# A minibinder against a CHY-type domain

The surface covered by this 91-residue minibinder had two main parts: a stretch rich in proline and leucine, flanked by a tyrosine and a histidine, and a polar patch of charged side chains and exposed backbone. It belonged to a CHY-type domain-containing protein from the Terrabacteria group.

Target sequence: MTRILGVRVDDRGRCVHYAGPHDVVANRCATCDGFFACHRCHDELTDHPFGRMRTDAAGSVLCGACGHVMGYREYSRSLGCPGCGHPFNPGCSLHAPLYFEL

Starting binder sequence: PPNVSNAVARAMKEIKRRMARRGISDGEIRRILRGLSTEELRQLYAVLRELIPGMEHMLRRGKRPSRRIEAEIRFFKRVLAVTRELLRERQ

Modelled complex:
């Protein structure tokens, strides 16, 4: 599975900042190409602002439960991972401006 | 991000839709958000309290200003202010 970067990241992509059972989503930074558990992890680990992905770009979101990689449109239509069914935190849509050019 | 109900997500979707089409007044924001329960308003407040500083931090780390991100921050601050007012009324 693609490595999820972050601070005290568990095997599902949950980090020190967001460790709820459904916090399994990692977002790709368009600047450095890494998948990060959250925007705060990226802030702590890098020297640049989170590079927001275009909504039509492939490979933008990674499910930490199974490693499934998806674009914004596939991600935003789902209540959980299309690859494994693991639920996603419903609040993620409200944080999309941190990770995507909308 | 903090958990929110589907009603919170739907309310924000409608507010964003109106903003994109023709803009939205604080009164309109208030009328939409009044339909949420006290707990749902607390959920929205918690999410906005994380989102806004996150976007502001993104601007500070950036090499170039972004008028689009600045406008988004101003919009979310308006929603936060209305949410806070409604919560105060319900206490």

All structures and binding outcomes here were computed, and none was measured. Each candidate carried one or two swaps in the binder and was compared with the baseline, the best design up to that point.

## The binder's N-terminal loop

Within the binder, Pro2Gln decreased predicted affinity. Pro2 had only grazed the target, whereas glutamine made a backbone hydrogen bond to target Asn89. Binder Pro1, however, lost its packing against target His95, so the new bond may have come at a neighbour's expense.

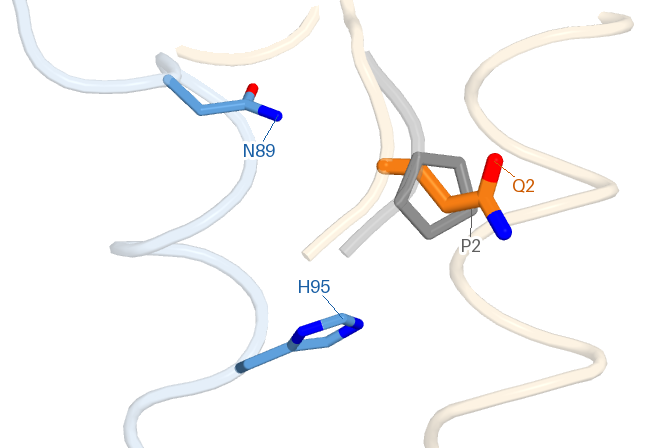
Pro2Gln beside target Asn89 and His95, with the old side chain gray, the new one orange and target residues blue. Here and below, any dashes link polar atoms that lie close in one sampled model; a bond that most other predictions lack is treated as absent in the text.

Following Pro1Phe/Val47Leu, the modelled complex was less stable. Pro1 had rested against target Tyr18, Gly91, Cys92 and His95; phenylalanine kept only His95 of these and reached target His39 and Leu98. In binder helix 3, Leu47 met target Leu94 as valine had. The cost could not be assigned to either swap alone.

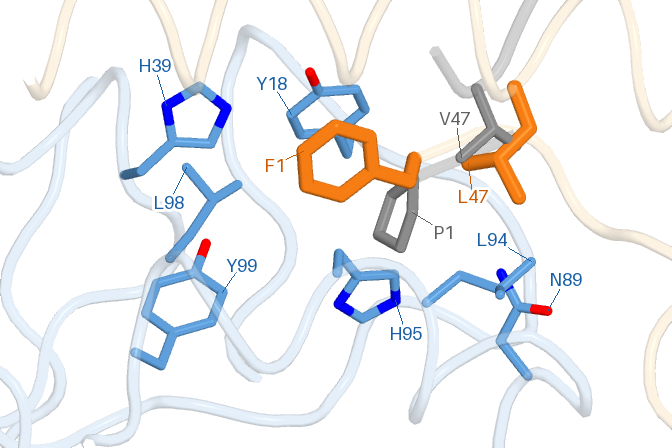
Pro1Phe/Val47Leu with target residues including Tyr18, His39, Leu94, His95 and Leu98.

The predicted interface for Pro2Tyr was worse than the baseline's. Tyrosine lay against target Tyr18, Asn89 and His95 and formed a backbone hydrogen bond with Gly91. Binder Pro1 meanwhile let go of target Asn89, Gly91 and Cys92. Both replacements at position 2 thus disturbed Pro1, suggesting that a rigid proline helped position the chain's tip.

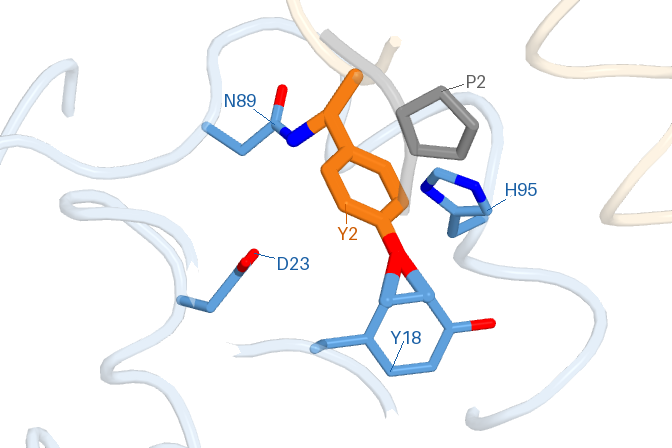
Pro2Tyr among target Tyr18, Asp23, Asn89 and His95.

## Helix 3 and the target's polar groups

Binding was modelled for Met58Lys/Arg61Met, which hurt it greatly. Binder Met58 had leaned on target Arg52 and Leu98, while binder Arg61 formed a salt bridge with target Asp43 and hydrogen bonds to the backbone of Asp43, Thr46 and His48. The candidate could not be placed reliably on the target. Plausibly, methionine could not replace that polar network, and lysine brought a like charge near target Arg52.

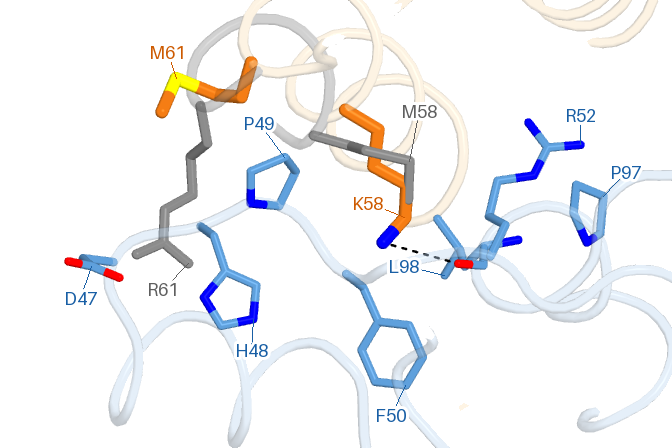
Met58Lys/Arg61Met with target residues including His48, Pro49, Arg52 and Leu98.

With Glu50Phe, predicted binding worsened sharply. The glutamate had touched target Tyr18 and hydrogen-bonded to it. No trustworthy arrangement emerged for the new complex, but a bulky nonpolar ring could not have supplied that bond.

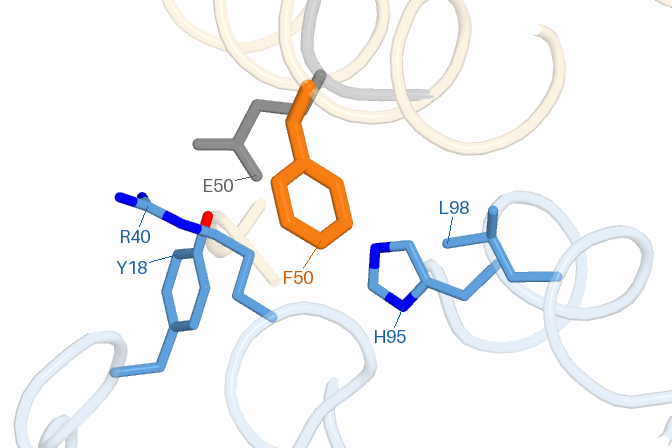
Glu50Phe near target Tyr18, Arg40, His95 and Leu98.

In terms of expected binding, Glu50Ala made the binder inferior to the baseline. Alanine scarcely reached target Tyr18 and His95, and the hydrogen bond disappeared. Since a small side chain also did harm, bulk alone seemed unlikely to explain this position's sensitivity.

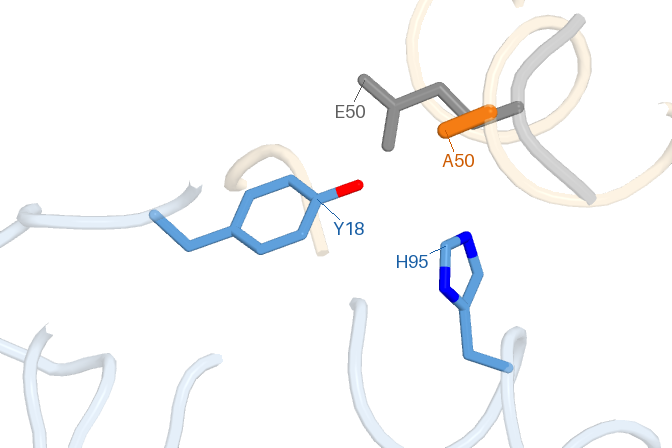
Glu50Ala beside target Tyr18 and His95.

## Around the target's proline and leucine stretch

Within binder helix 1, Lys16Met greatly increased predicted affinity. Lysine had brushed target Ser93 and Leu94, and methionine just as lightly brushed target Pro97 and Leu102. Elsewhere, binder His57 gained a hydrogen bond to target Asp43, and binder Arg68 met target Glu101. An uncharged side chain may have suited the nonpolar surroundings, though these contacts hardly explained so large a gain. This candidate became the baseline.

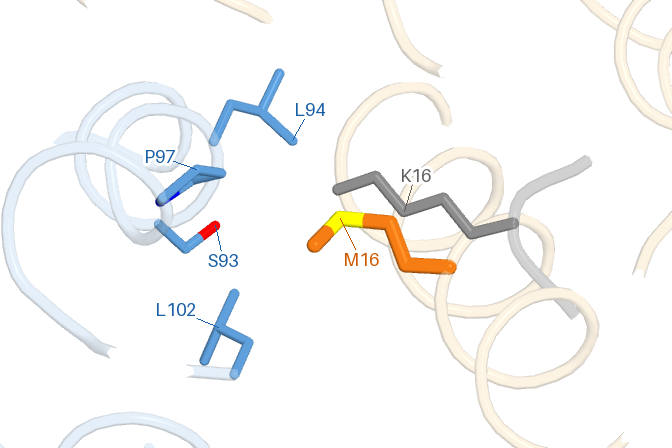
Lys16Met near target Ser93, Leu94, Pro97 and Leu102.

Following Val4His in the N-terminal loop, the complex was predicted to be less stable. Valine had sat against target Pro90 and Leu94, but histidine found no lasting partner. Binder Pro1 also lost contacts with target Tyr18, Asn89 and Gly91, as though the larger, more polar ring had unsettled the loop.

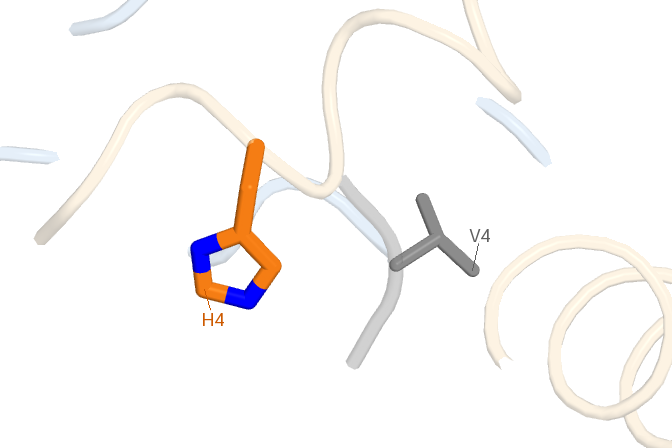
Val4His, with the old binder laid onto the new pose and no target residue close enough to draw.

The computed interface for Val47Ile/Leu51Trp was far worse than the baseline's. In helix 3, Val47 had contacted target Leu94, and binder Leu51 had covered target Pro97 and Leu98. The new binding geometry was too uncertain to interpret. Both swaps added volume, so crowding was a reasonable guess, although neither was tested alone.

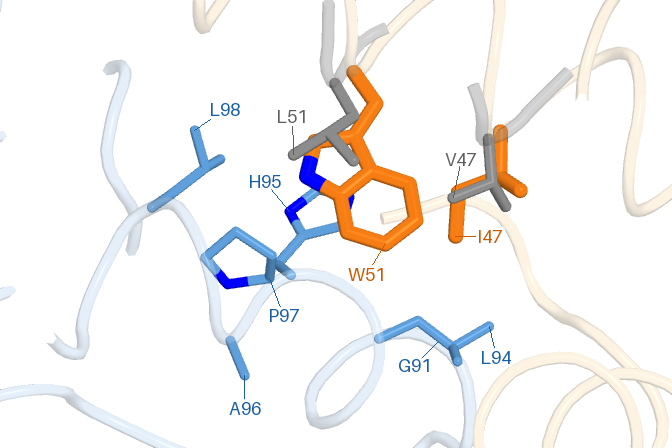
Val47Ile/Leu51Trp with target residues including Leu94, His95, Pro97 and Leu98.

Binding was computed for Glu50Leu, which hurt it severely. In this baseline, the glutamate hydrogen-bonded to both target Tyr18 and His95; leucine merely skimmed them. New packing by binder Leu51 and Met55 apparently could not compensate for the missing carboxylate.

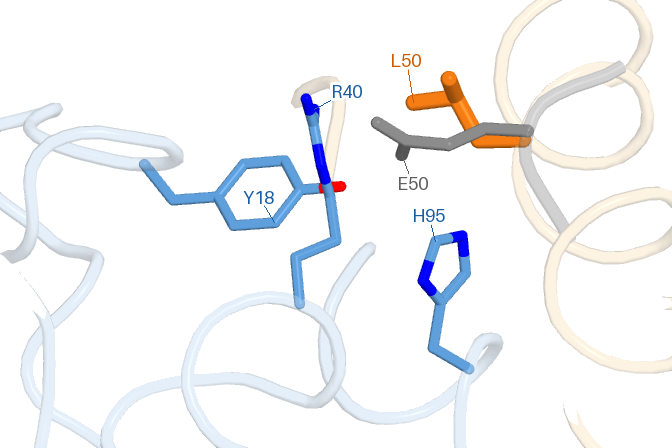
Glu50Leu near target Tyr18, Arg40 and His95.

With Val47Ala, predicted binding improved. Alanine largely gave up valine's contact with target Leu94, but binder Pro2 settled against target Gly91 and His95, and binder Lys13 reached target Ser93. Trimming one side chain may have let other parts of the binder sit closer. The swap joined Lys16Met in the baseline.

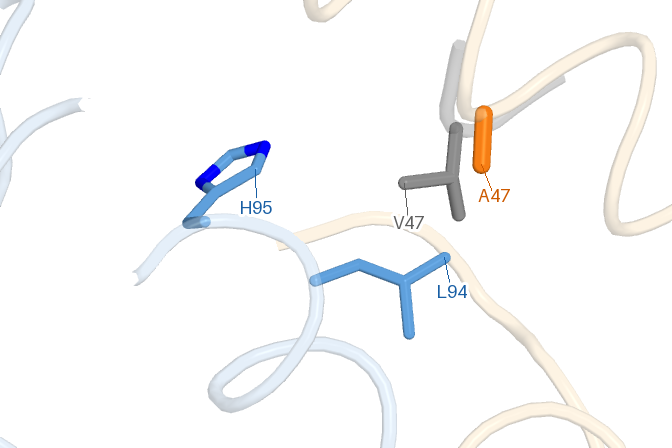
Val47Ala beside target Leu94 and His95.

In expected binding, Val8Leu left the binder about on par with the baseline. The longer side chain in helix 1 turned a marginal contact with target Leu94 into real packing, yet this brought no clear benefit, and the swap was not kept.

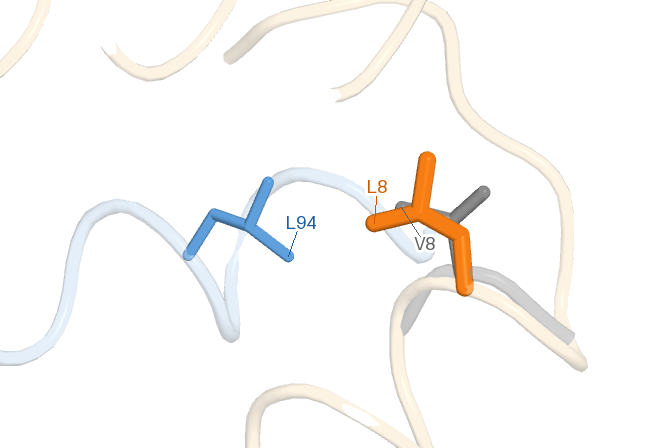
Val8Leu beside target Leu94.

Within the binder, Met12Ala/Gly54Ala increased predicted affinity. In helix 1, Ala12 still contacted target Leu94, and in helix 3, Ala54 pressed on target Leu98, which glycine had hardly reached. Binder Met16 and Ala47 also closed on target Leu102 and Leu94, respectively, while binder Val4 left Leu94. A closer fit or alanine's greater helix propensity over glycine may have helped, but neither swap could be credited alone. Both were carried forward.

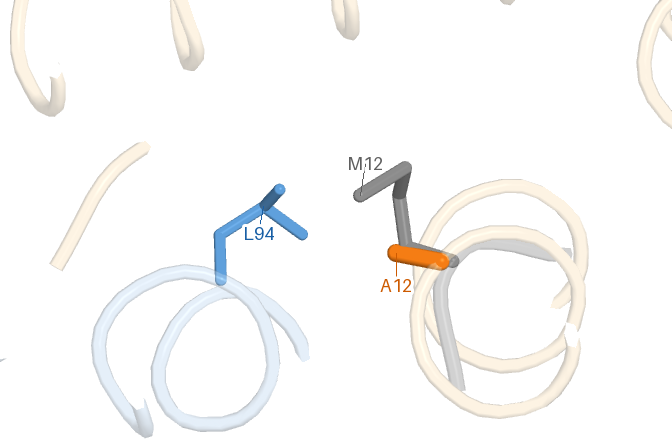
Met12Ala beside target Leu94.

## Along helix 3 and the N-terminal loop

Following His57Thr in helix 3, the modelled complex was about equally stable. Threonine lost histidine's hydrogen bond to target Asp43, while binder Pro1 gained contacts with target Asn89 and His95. The lost bond was presumably minor or offset, and the baseline kept His57.

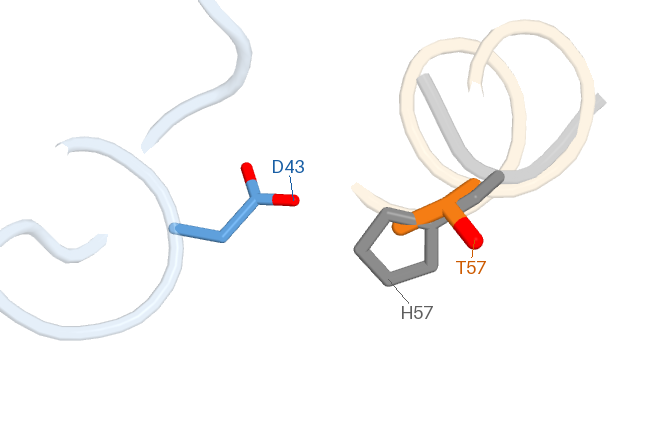
His57Thr beside target Asp43.

The predicted interface for Ser5Leu was worse than the baseline's. Leucine lay against target Pro90, which serine had only grazed, but binder Pro1 came away from target Tyr18, Asn89 and Gly91. A local gain again seemed to displace the loop's tip.

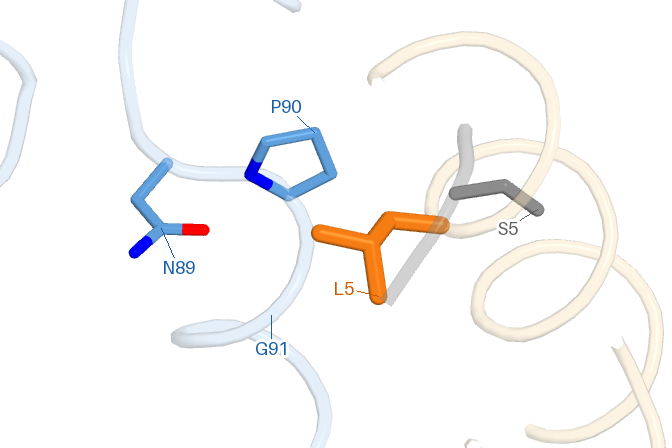
Ser5Leu near target Asn89, Pro90 and Gly91.

Binding was modelled for Glu50Asp, which neither clearly helped nor hurt it. The shorter acid kept the hydrogen bond to target His95 and lost the one to Tyr18. Set beside the three nonpolar replacements, this suggested that the carboxylate mattered more than its exact reach. Glu50 stayed in the baseline.

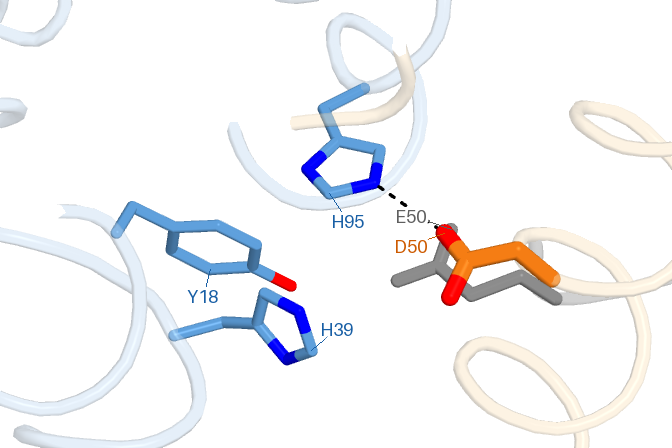
Glu50Asp near target Tyr18, His39 and His95.

With Pro1Tyr, predicted binding worsened. Tyrosine added contacts with target Asp23 and His95 and a hydrogen bond to target Asn27. It gave up proline's contact with target Tyr18, however, and binder Pro2 left target Leu94. The compact proline may have seated the loop better despite its shorter reach.

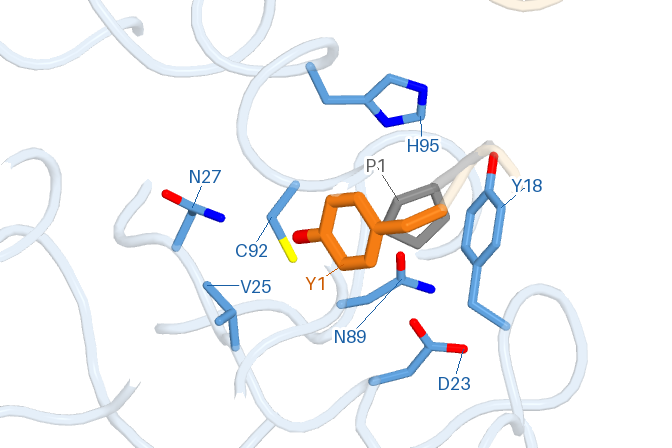
Pro1Tyr with target residues including Tyr18, Asp23, Asn27, Asn89 and His95.

## The whole interface

The best design was the Met12Ala/Gly54Ala candidate, which also carried Lys16Met and Val47Ala. Its predicted binding was far better than the start's, and its interface was modelled with confidence.

Final binder sequence: PPNVSNAVARAAKEIMRRMARRGISDGEIRRILRGLSTEELRQLYAALRELIPAMEHMLRRGKRPSRRIEAEIRFFKRVLAVTRELLRERQ

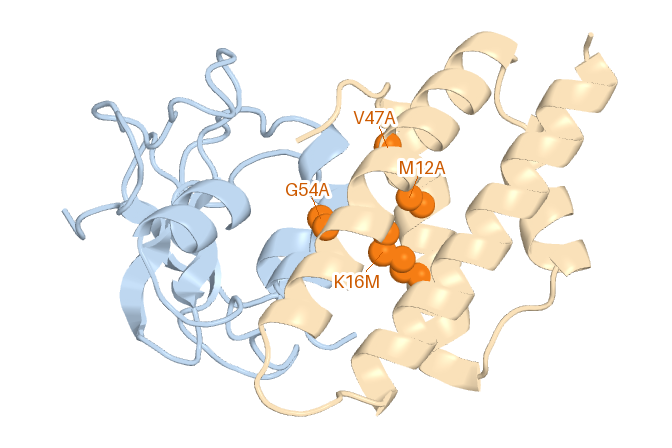
The whole final complex, with the target pale blue, the binder pale orange and side chains that differ from the start as orange spheres.

Over target Leu94, Pro97, Leu98 and Leu102, the predictions favored nonpolar side chains of restrained size: methionine at binder position 16, alanine at 47, the alanine pair at 12 and 54, and the retained Leu51. They also favored a compact N-terminal loop, with Pro1, Pro2, Val4 and Ser5 lying along the target segment from Asn89 to His95.

On the polar side, they favored an acid at binder position 50, facing target His95 and Tyr18. They likewise favored keeping binder Met58 and Arg61, tested only together, with the arginine engaging target Asp43 and the nearby backbone. The changes to avoid, by these predictions, were nonpolar residues at 50, joint enlargement of 47 and 51, and bulkier side chains in the N-terminal loop, even when they made new contacts of their own.